Substitutions in a minibinder against CheD

The target was the probable chemoreceptor glutamine deamidase CheD from Thermococcus kodakarensis.

Target sequence: MEVKVGIGDYAVAKKTGIISTYGLGSCVGITLYDRLNRVGGLLHALLPESARYGGRGNPAKYVDTGLELLIKDMMKLGASPRRLEAKLFGGAHMFTNVSNENLMVGKKNVEVAKRELKKRGIRLVAEDTGGKGGRTIYLDVSTGKVRMRKVSNGKVIEAVF

Starting binder sequence: HLEELKAQVRQIMDDLNEYLNSPAFERALKKDPPKASEQMVSTMNRGRQLLAMGPTEEDVKQLQEMFDAMQ

Computed backbone of the complex, before any changes:
């Protein structure tokens, strides 16, 4: 069964299932996986830090607060924080003709994601970030593998991480 | 019918890109940088997502409303 995660949302699952998210632009998709317990989670975060944007709305739309929610719900399913491994996708450059730093969201999302993972001792084991292409990812909860589909220079690129 | 909905999303995305490069958006960004940037980023990312997963009629209406709210 596939659970599709929208912008500013997350999902967790145990043992089996596919958790997917479509069309990552400047957003980041963060997967966490505990291989021993086969607990997986996927966050689709829109914005880097809750405090910078006034903390309004759903906490899951921010990388920092969204990551906390994701981890908490994975632990409820039996994940051990010490076993979590992360994979990071997205953070594309959506605003190539604009130099305003408030629109450098893709780069900031990746930077904050890496910072927050390091702060929590979660090892980042794979990534595909930056560029201009949109990405769709599928986390297979039974294995922890992530299938990615990316459009780059008019071509479809598929990879497994 | 799906291709018609995708074409409508692409048109909204084109209009959004035109607005992105306009003096009106530049003024909005100077007035309230967090709000203007969140609205633009959210609408752009939603449009990309809809093209990737296939929009419904309701999705197209929602995307148009998000764009209209920025102006």
């Amino acid at each position: 069964m596939e659970v599709k995660v929208g912008i500013g949302d997350y999902a967790v699952a145990k043992k089996t299932g596919i958790i997917s998210t479509y069309g990552l632009g400047s957003c980041v998709g963060i997967t966490l996986y505990d291989r021993l317990n086969r607990v997986g989670g996927l966050l689709h975060a829109l914005l880097p830090e809750s405090a910078r944007y006034g903390g309004r709305g759903n906490p899951a739309k921010y990388v920092d607060t969204g990551l906390e929610l994701l981890i908490k719900d994975m632990m409820k399913l039996g994940a051990s924080p010490r076993r979590l491994e992360a994979k990071l996708f997205g953070g594309a450059h959506m605003f190539t003709n604009v130099s305003n730093e408030n629109l450098m969201v893709g780069k900031k999302n990746v930077e904050v994601a890496k910072r927050e993972l390091k702060k929590r001792g979660i090892r980042l084991v794979a990534e595909d970030t930056g560029g201009k292409g949109g990405r769709t990812i599928y986390l297979d909860v039974s294995t922890g593998k992530v299938r990615m589909r990316k459009v780059s220079n008019g071509k479809v690129i598929e990879a497994v991480f | 019918h799906l291709e018609e909905l995708k074409a409508q999303v692409r048109q909204i995305m084109d209009d959004l890109n035109e607005y992105l490069n306009s003096p009106a958006f530049e003024r909005a960004l100077k007035k309230d940088p967090p709000k203007a940037s969140e609205q633009m980023v959210s609408t752009m990312n939603r449009g990309r997502q809809l093209l990737a997963m296939g929009p419904t009629e309701e999705d197209v209406k929602q995307l148009q409303e998000m764009f209209d709210a920025m102006q």

Every structure and binding outcome here came from prediction, and none was measured.

The first trial made the substitution E38W in the starting binder, our initial reference. E38, on helix 3, lay against the target's L47 and formed a salt bridge with its K61. As long as E38W was included, the binder was predicted to underperform the reference. No reliable bound arrangement emerged, perhaps because tryptophan both removed the charge and added bulk.

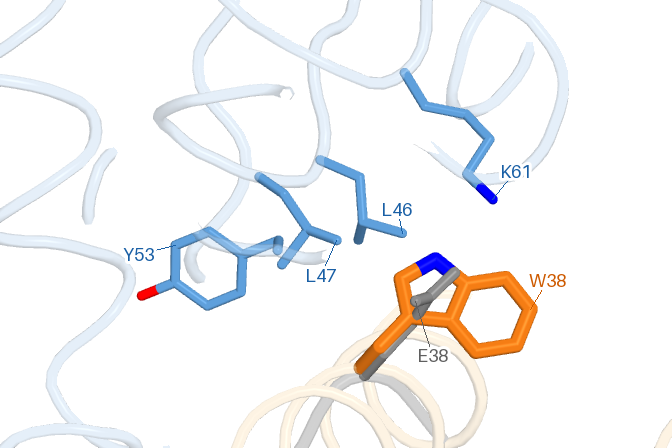
E38W, with the old side chain in gray, the new one in orange, and target residues L46, L47, Y53 and K61 in blue. The close-ups each come from a single predicted structure, whose polar contacts are dashed; the text counts only contacts that most of the models share.

Next came M40A, at a helix 3 methionine resting on the target's F95. It rendered the binder more potent in the prediction, and the variant became the reference. Alanine only grazed target F95 and L103, while binder L29 and V41 lost contact with target N100 and F95, respectively. These contacts did not explain the gain.

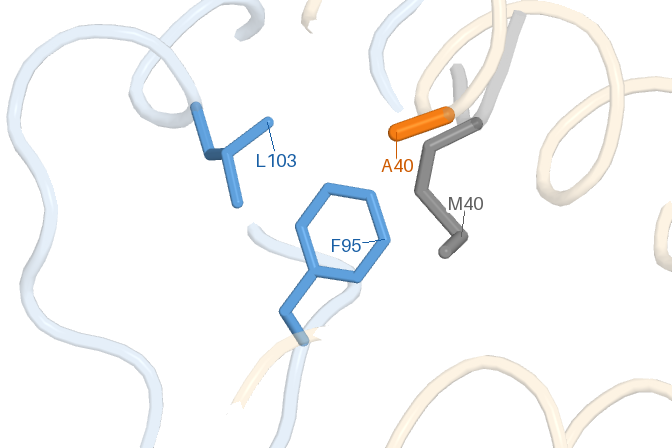
M40A beside target F95 and L103.

N45G removed a helix 3 side chain that hydrogen-bonded to target S26 and the backbone of S26 and C27, and touched C27, L46 and M94. With it, the binder was expected to bind far less avidly. The variant could not be placed with confidence. Glycine presumably gave up those bonds and may also have loosened the helix.

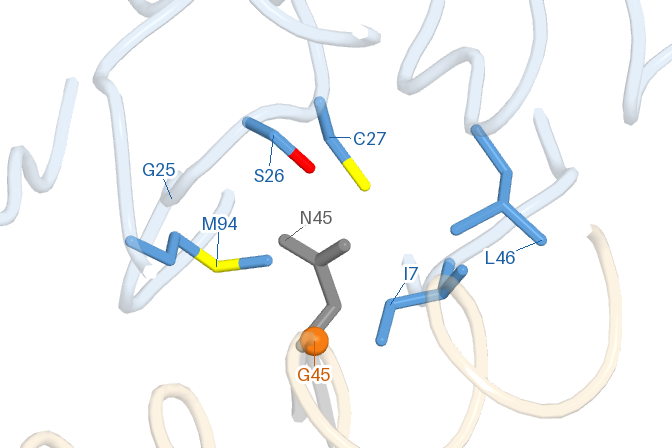
N45G, laid onto the earlier design's pose, near target S26, C27, L46 and M94.

One turn back, V41A shortened a valine nestled against target L46 and V105. The modelled variant probably bound far less strongly. Its position on the target was uncertain, suggesting that alanine was too small for this hydrophobic patch.

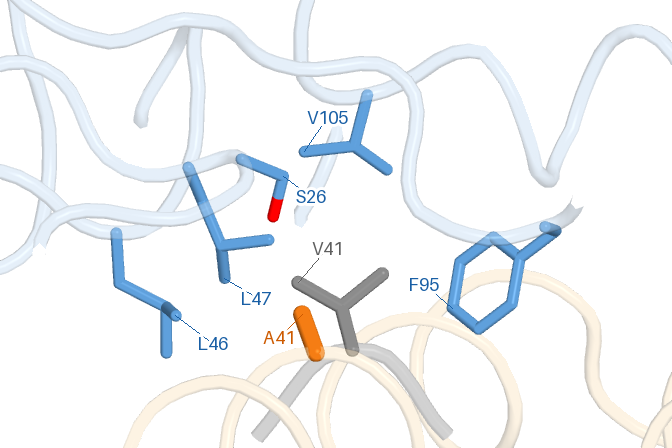
V41A beside target L46, F95 and V105.

A52L enlarged a helix 3 alanine that just brushed target Y22, G23 and T136. With leucine included, the binder was predicted to fall behind the reference. There was no convincing complex, possibly because the larger side chain lacked room.

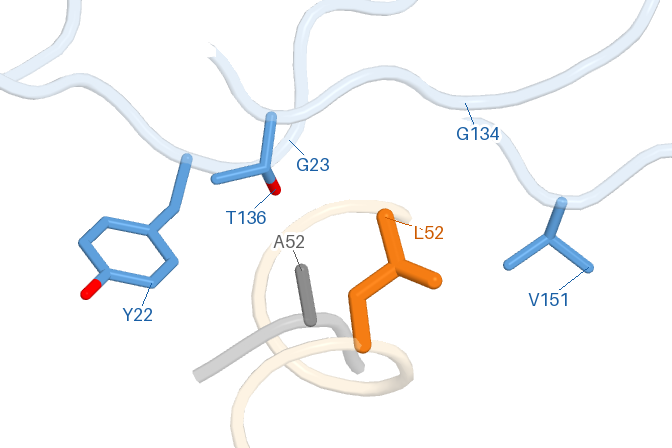
A52L among target Y22, G23 and T136.

S37I replaced a helix 3 serine lying against target N102. It raised the binder's computed potency and was carried forward. Isoleucine kept that contact and reached target Y53, whose ring likely suited a nonpolar neighbor. Elsewhere, binder E26 gained a hydrogen bond to target N100, binder N45 gained one to the target's G25 backbone, and binder Q49 met target Y22.

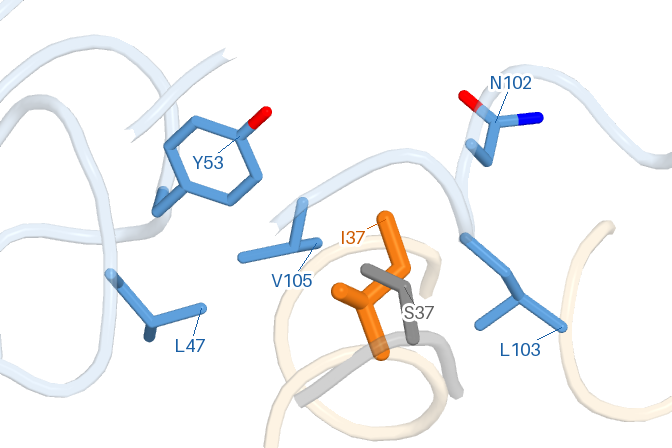
S37I with target Y53 and N102.

E38D shortened the glutamate that touched target L47 and paired with target K61. With it, the binder might well bind less avidly, according to the prediction. Aspartate retained both interactions, so the contacts offered no explanation, though its shorter reach may have strained the salt bridge.

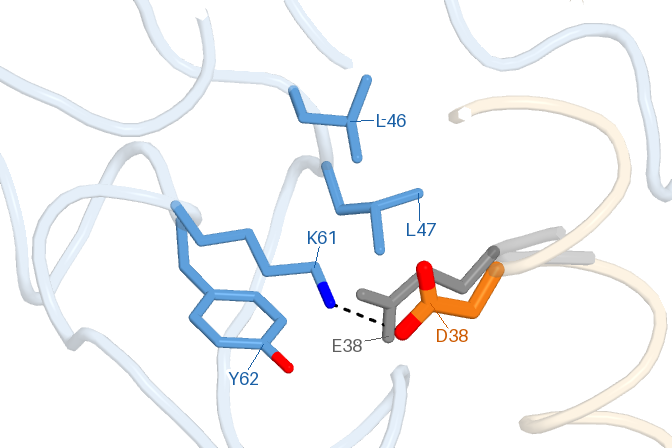
E38D near target L47 and K61.

P34Y changed a proline early in helix 3 that leaned on target Y53. The variant was predicted to bind less strongly. Tyrosine still met that residue, but binder I37 no longer did, and binder E26 and L29 lost their links to target N100 and N102. The large ring may have displaced its neighbors.

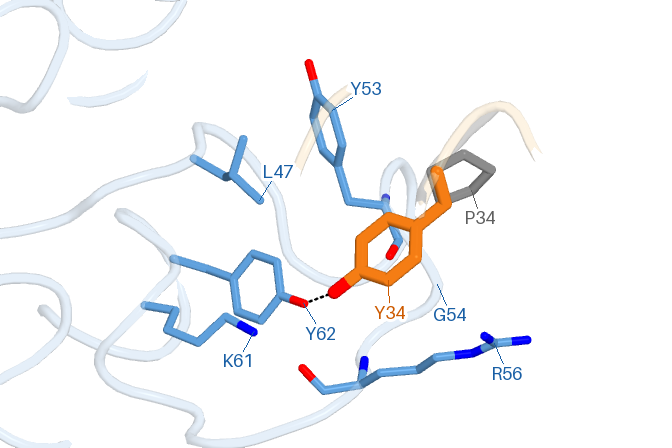
P34Y beside target Y53 and G54.

Over on helix 1, N21K replaced an asparagine that skimmed target T96, N97 and V98. Carrying N21K, the binder was expected to outbind the reference, and it took over that role. Lysine settled against target N97 and V98, and binder N17 reached target F95. The longer side chain probably spanned the gap to this loop more easily.

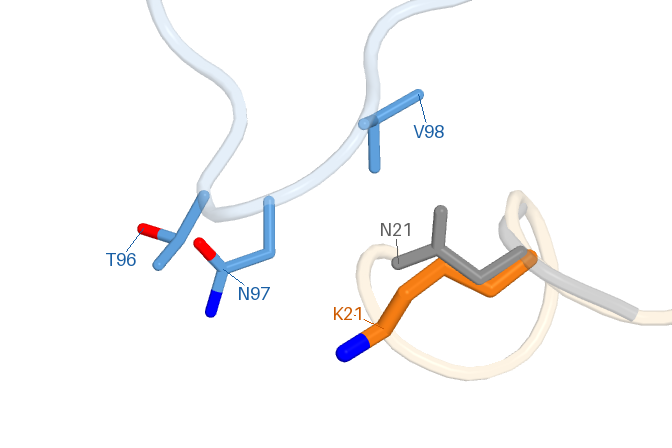
N21K alongside target T96, N97 and V98.

N45D put a charge on the asparagine that now hydrogen-bonded to target S26 and the backbone of G25, S26 and C27, while touching C27, L46 and M94. It rendered the modelled binder less potent. Of those hydrogen bonds, aspartate kept only the ones to the S26 and C27 backbone, and it no longer packed against L46 or M94. Binder L20, M44 and R48 also lost contacts. The site seemed to prefer a neutral amide, which can donate hydrogen bonds as well as accept them.

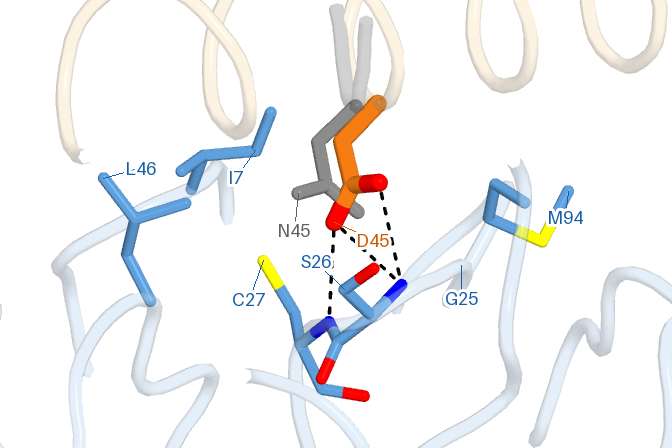
N45D with target G25, S26 and C27.

L20V trimmed a helix 1 leucine seated against target F95, V98 and L103. With it, the binder was predicted to bind more avidly, making this the new reference. Valine touched the same residues, so the contacts left the gain unexplained. A compact side chain may simply have fitted better.

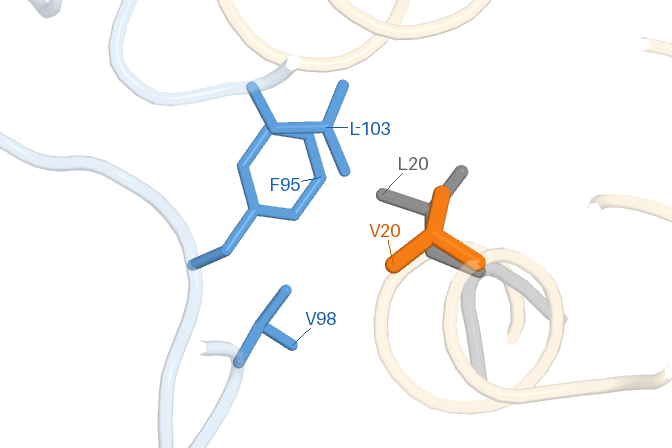
L20V among target F95, V98 and L103.

V41W returned to the valine that sat on target L46 and V105. This variant probably bound far less strongly, the computation suggested. No dependable placement was found. Taken with V41A, the result implied a snug site that alanine underfilled and tryptophan overfilled.

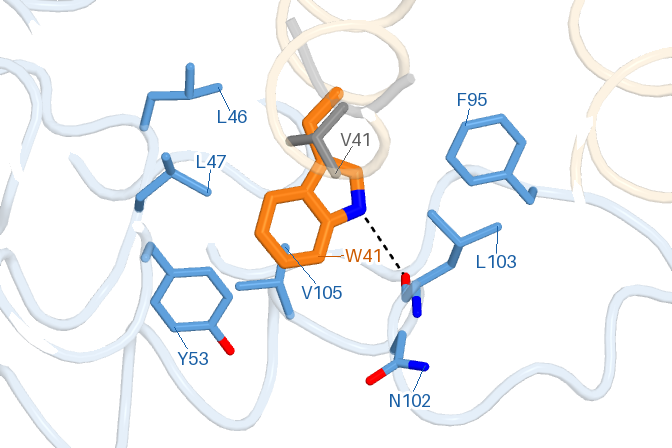
V41W near target L46, F95 and V105.

M53E swapped a helix 3 methionine that rested on target Y22. With glutamate included, the binder was expected to track the reference closely, and the reference stayed. The contact survived, although binder R48 lost touch with target M94. Position 53 was perhaps exposed enough to tolerate a charge.

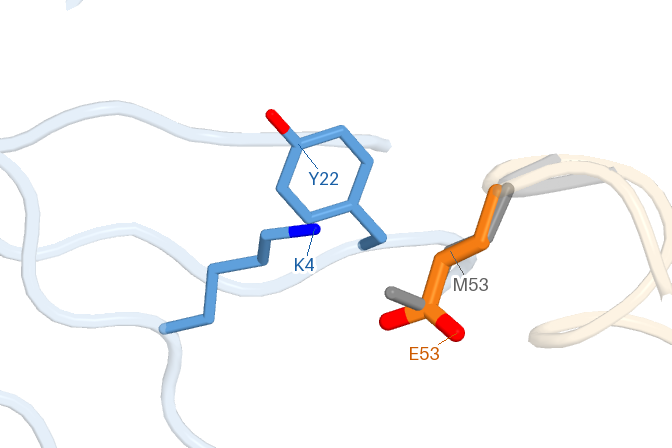
M53E beside target K4 and Y22.

D32E lengthened a binder loop residue with no lasting target contact. It left predicted potency about the same and was not adopted. Glutamate found no steady partner either, which likely explained the indifference, while binder R48 shifted from target M94 to G25.

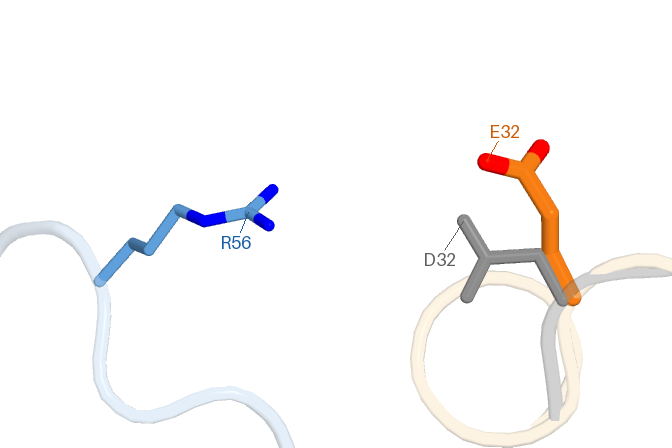
D32E with target R56.

E38Q neutralized the glutamate that lay against target L47 and K61 and formed a salt bridge with the latter. With it, the binder was expected to bind far less avidly. Glutamine still touched both residues, but the salt bridge was gone. Because the two side chains are nearly the same shape, this pointed to charge as the key property.

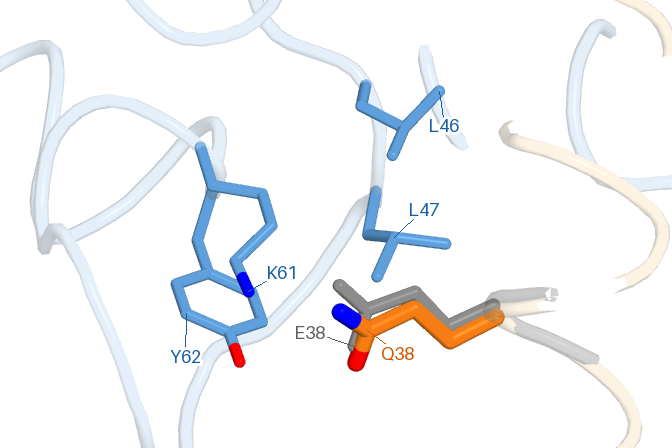
E38Q beside target L47 and K61.

K21T shortened the helix 1 lysine, which by now rested on target V98 alone. The modelled variant probably bound about as strongly, and lysine was retained. Threonine only grazed V98, suggesting that close packing here was dispensable, and that reach alone might not account for the earlier gain.

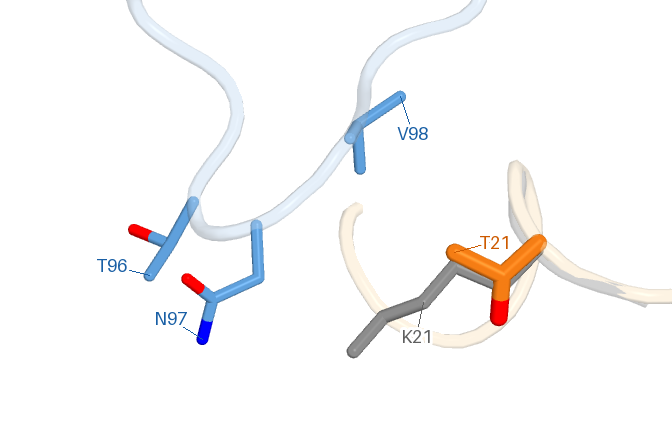
K21T near target T96, N97 and V98.

On helix 2, L29F replaced a leucine touching target N102. With phenylalanine in place, the binder was predicted to keep pace with the reference, which remained unchanged. The ring held the same contact, while binder I37 reached target L103 and binder R48 reached target G25. Those additions apparently counted for little.

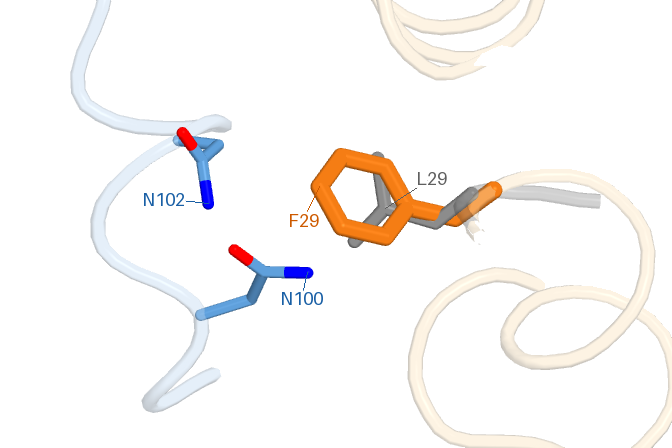
L29F beside target N100 and N102.

V20M lengthened the valine set against target F95, V98 and L103. It lowered the binder's computed potency. Methionine kept F95 and L103 but lost V98; binder L29 also left target N102, while binder K21 regained target N97. Since valine outranked both leucine and methionine, a short, branched side chain seemed to suit this patch.

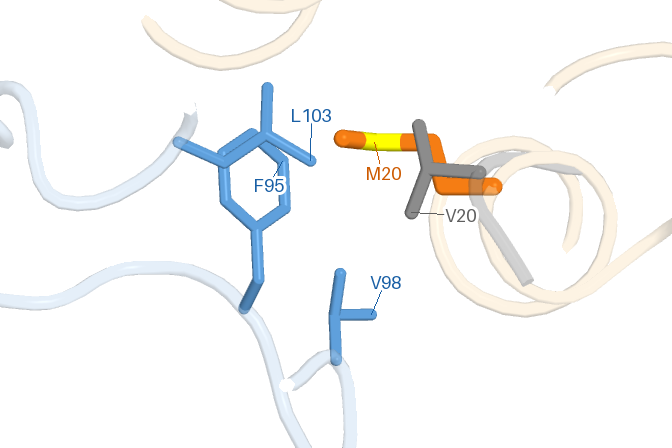
V20M among target F95, V98 and L103.

L16E placed an acid where a helix 1 leucine leaned on target F95. With it, the binder was expected to bind much as before, and leucine stayed. Glutamate scarcely reached F95, and binder S42 and R48 lost contact with target L46 and M94, respectively. These contacts were probably peripheral.

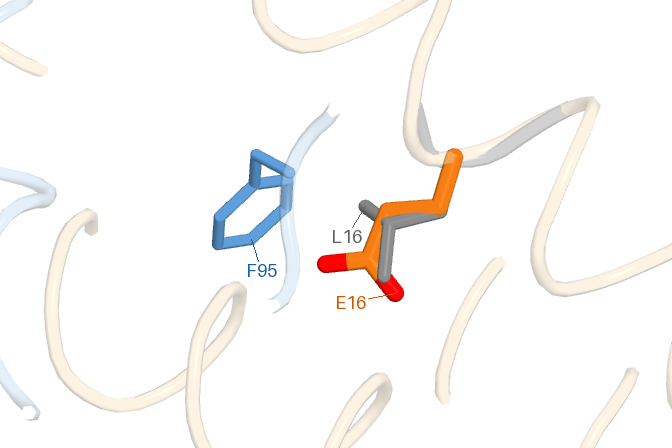
L16E beside target F95.

The best design overall therefore carried L20V+N21K+S37I+M40A, and it was predicted to bind far better than the start, with a confidently modelled interface.

Final binder sequence: HLEELKAQVRQIMDDLNEYVKSPAFERALKKDPPKAIEQAVSTMNRGRQLLAMGPTEEDVKQLQEMFDAMQ

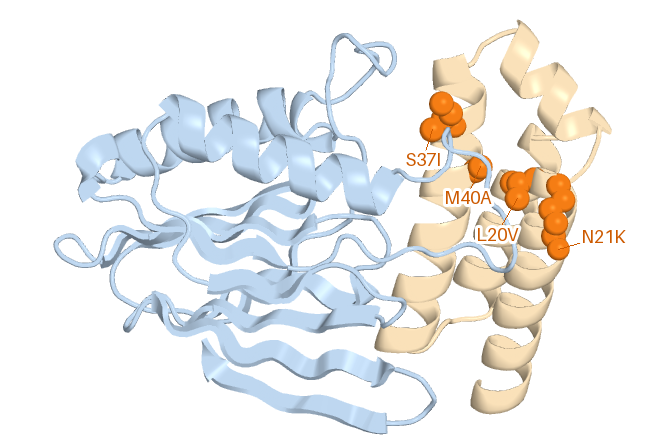
The whole final complex, with the target in pale blue, the binder in pale orange, and the side chains that differ from the start as orange spheres.

So what did this target want from a binder? The predictions favored an interface anchored on helix 3. Glutamate at binder position 38 paired with target K61, valine at 41 fitted against target L46 and V105, and asparagine at 45 hydrogen-bonded to the target loop from G25 to C27. Around that core, they favored isoleucine at 37 against target Y53, and small alanines at 40 and 52. On helix 1, they preferred a compact valine at 20 against target F95, V98 and L103, and lysine over asparagine at 21, where threonine did about as well as lysine.

Binder positions 16, 29, 32 and 53 each tolerated the one substitution tried. The predictions argued against neutralizing or shortening the acid at 38, shrinking or greatly enlarging the valine at 41, giving up the amide at 45, and putting larger side chains at 20, 34 or 52.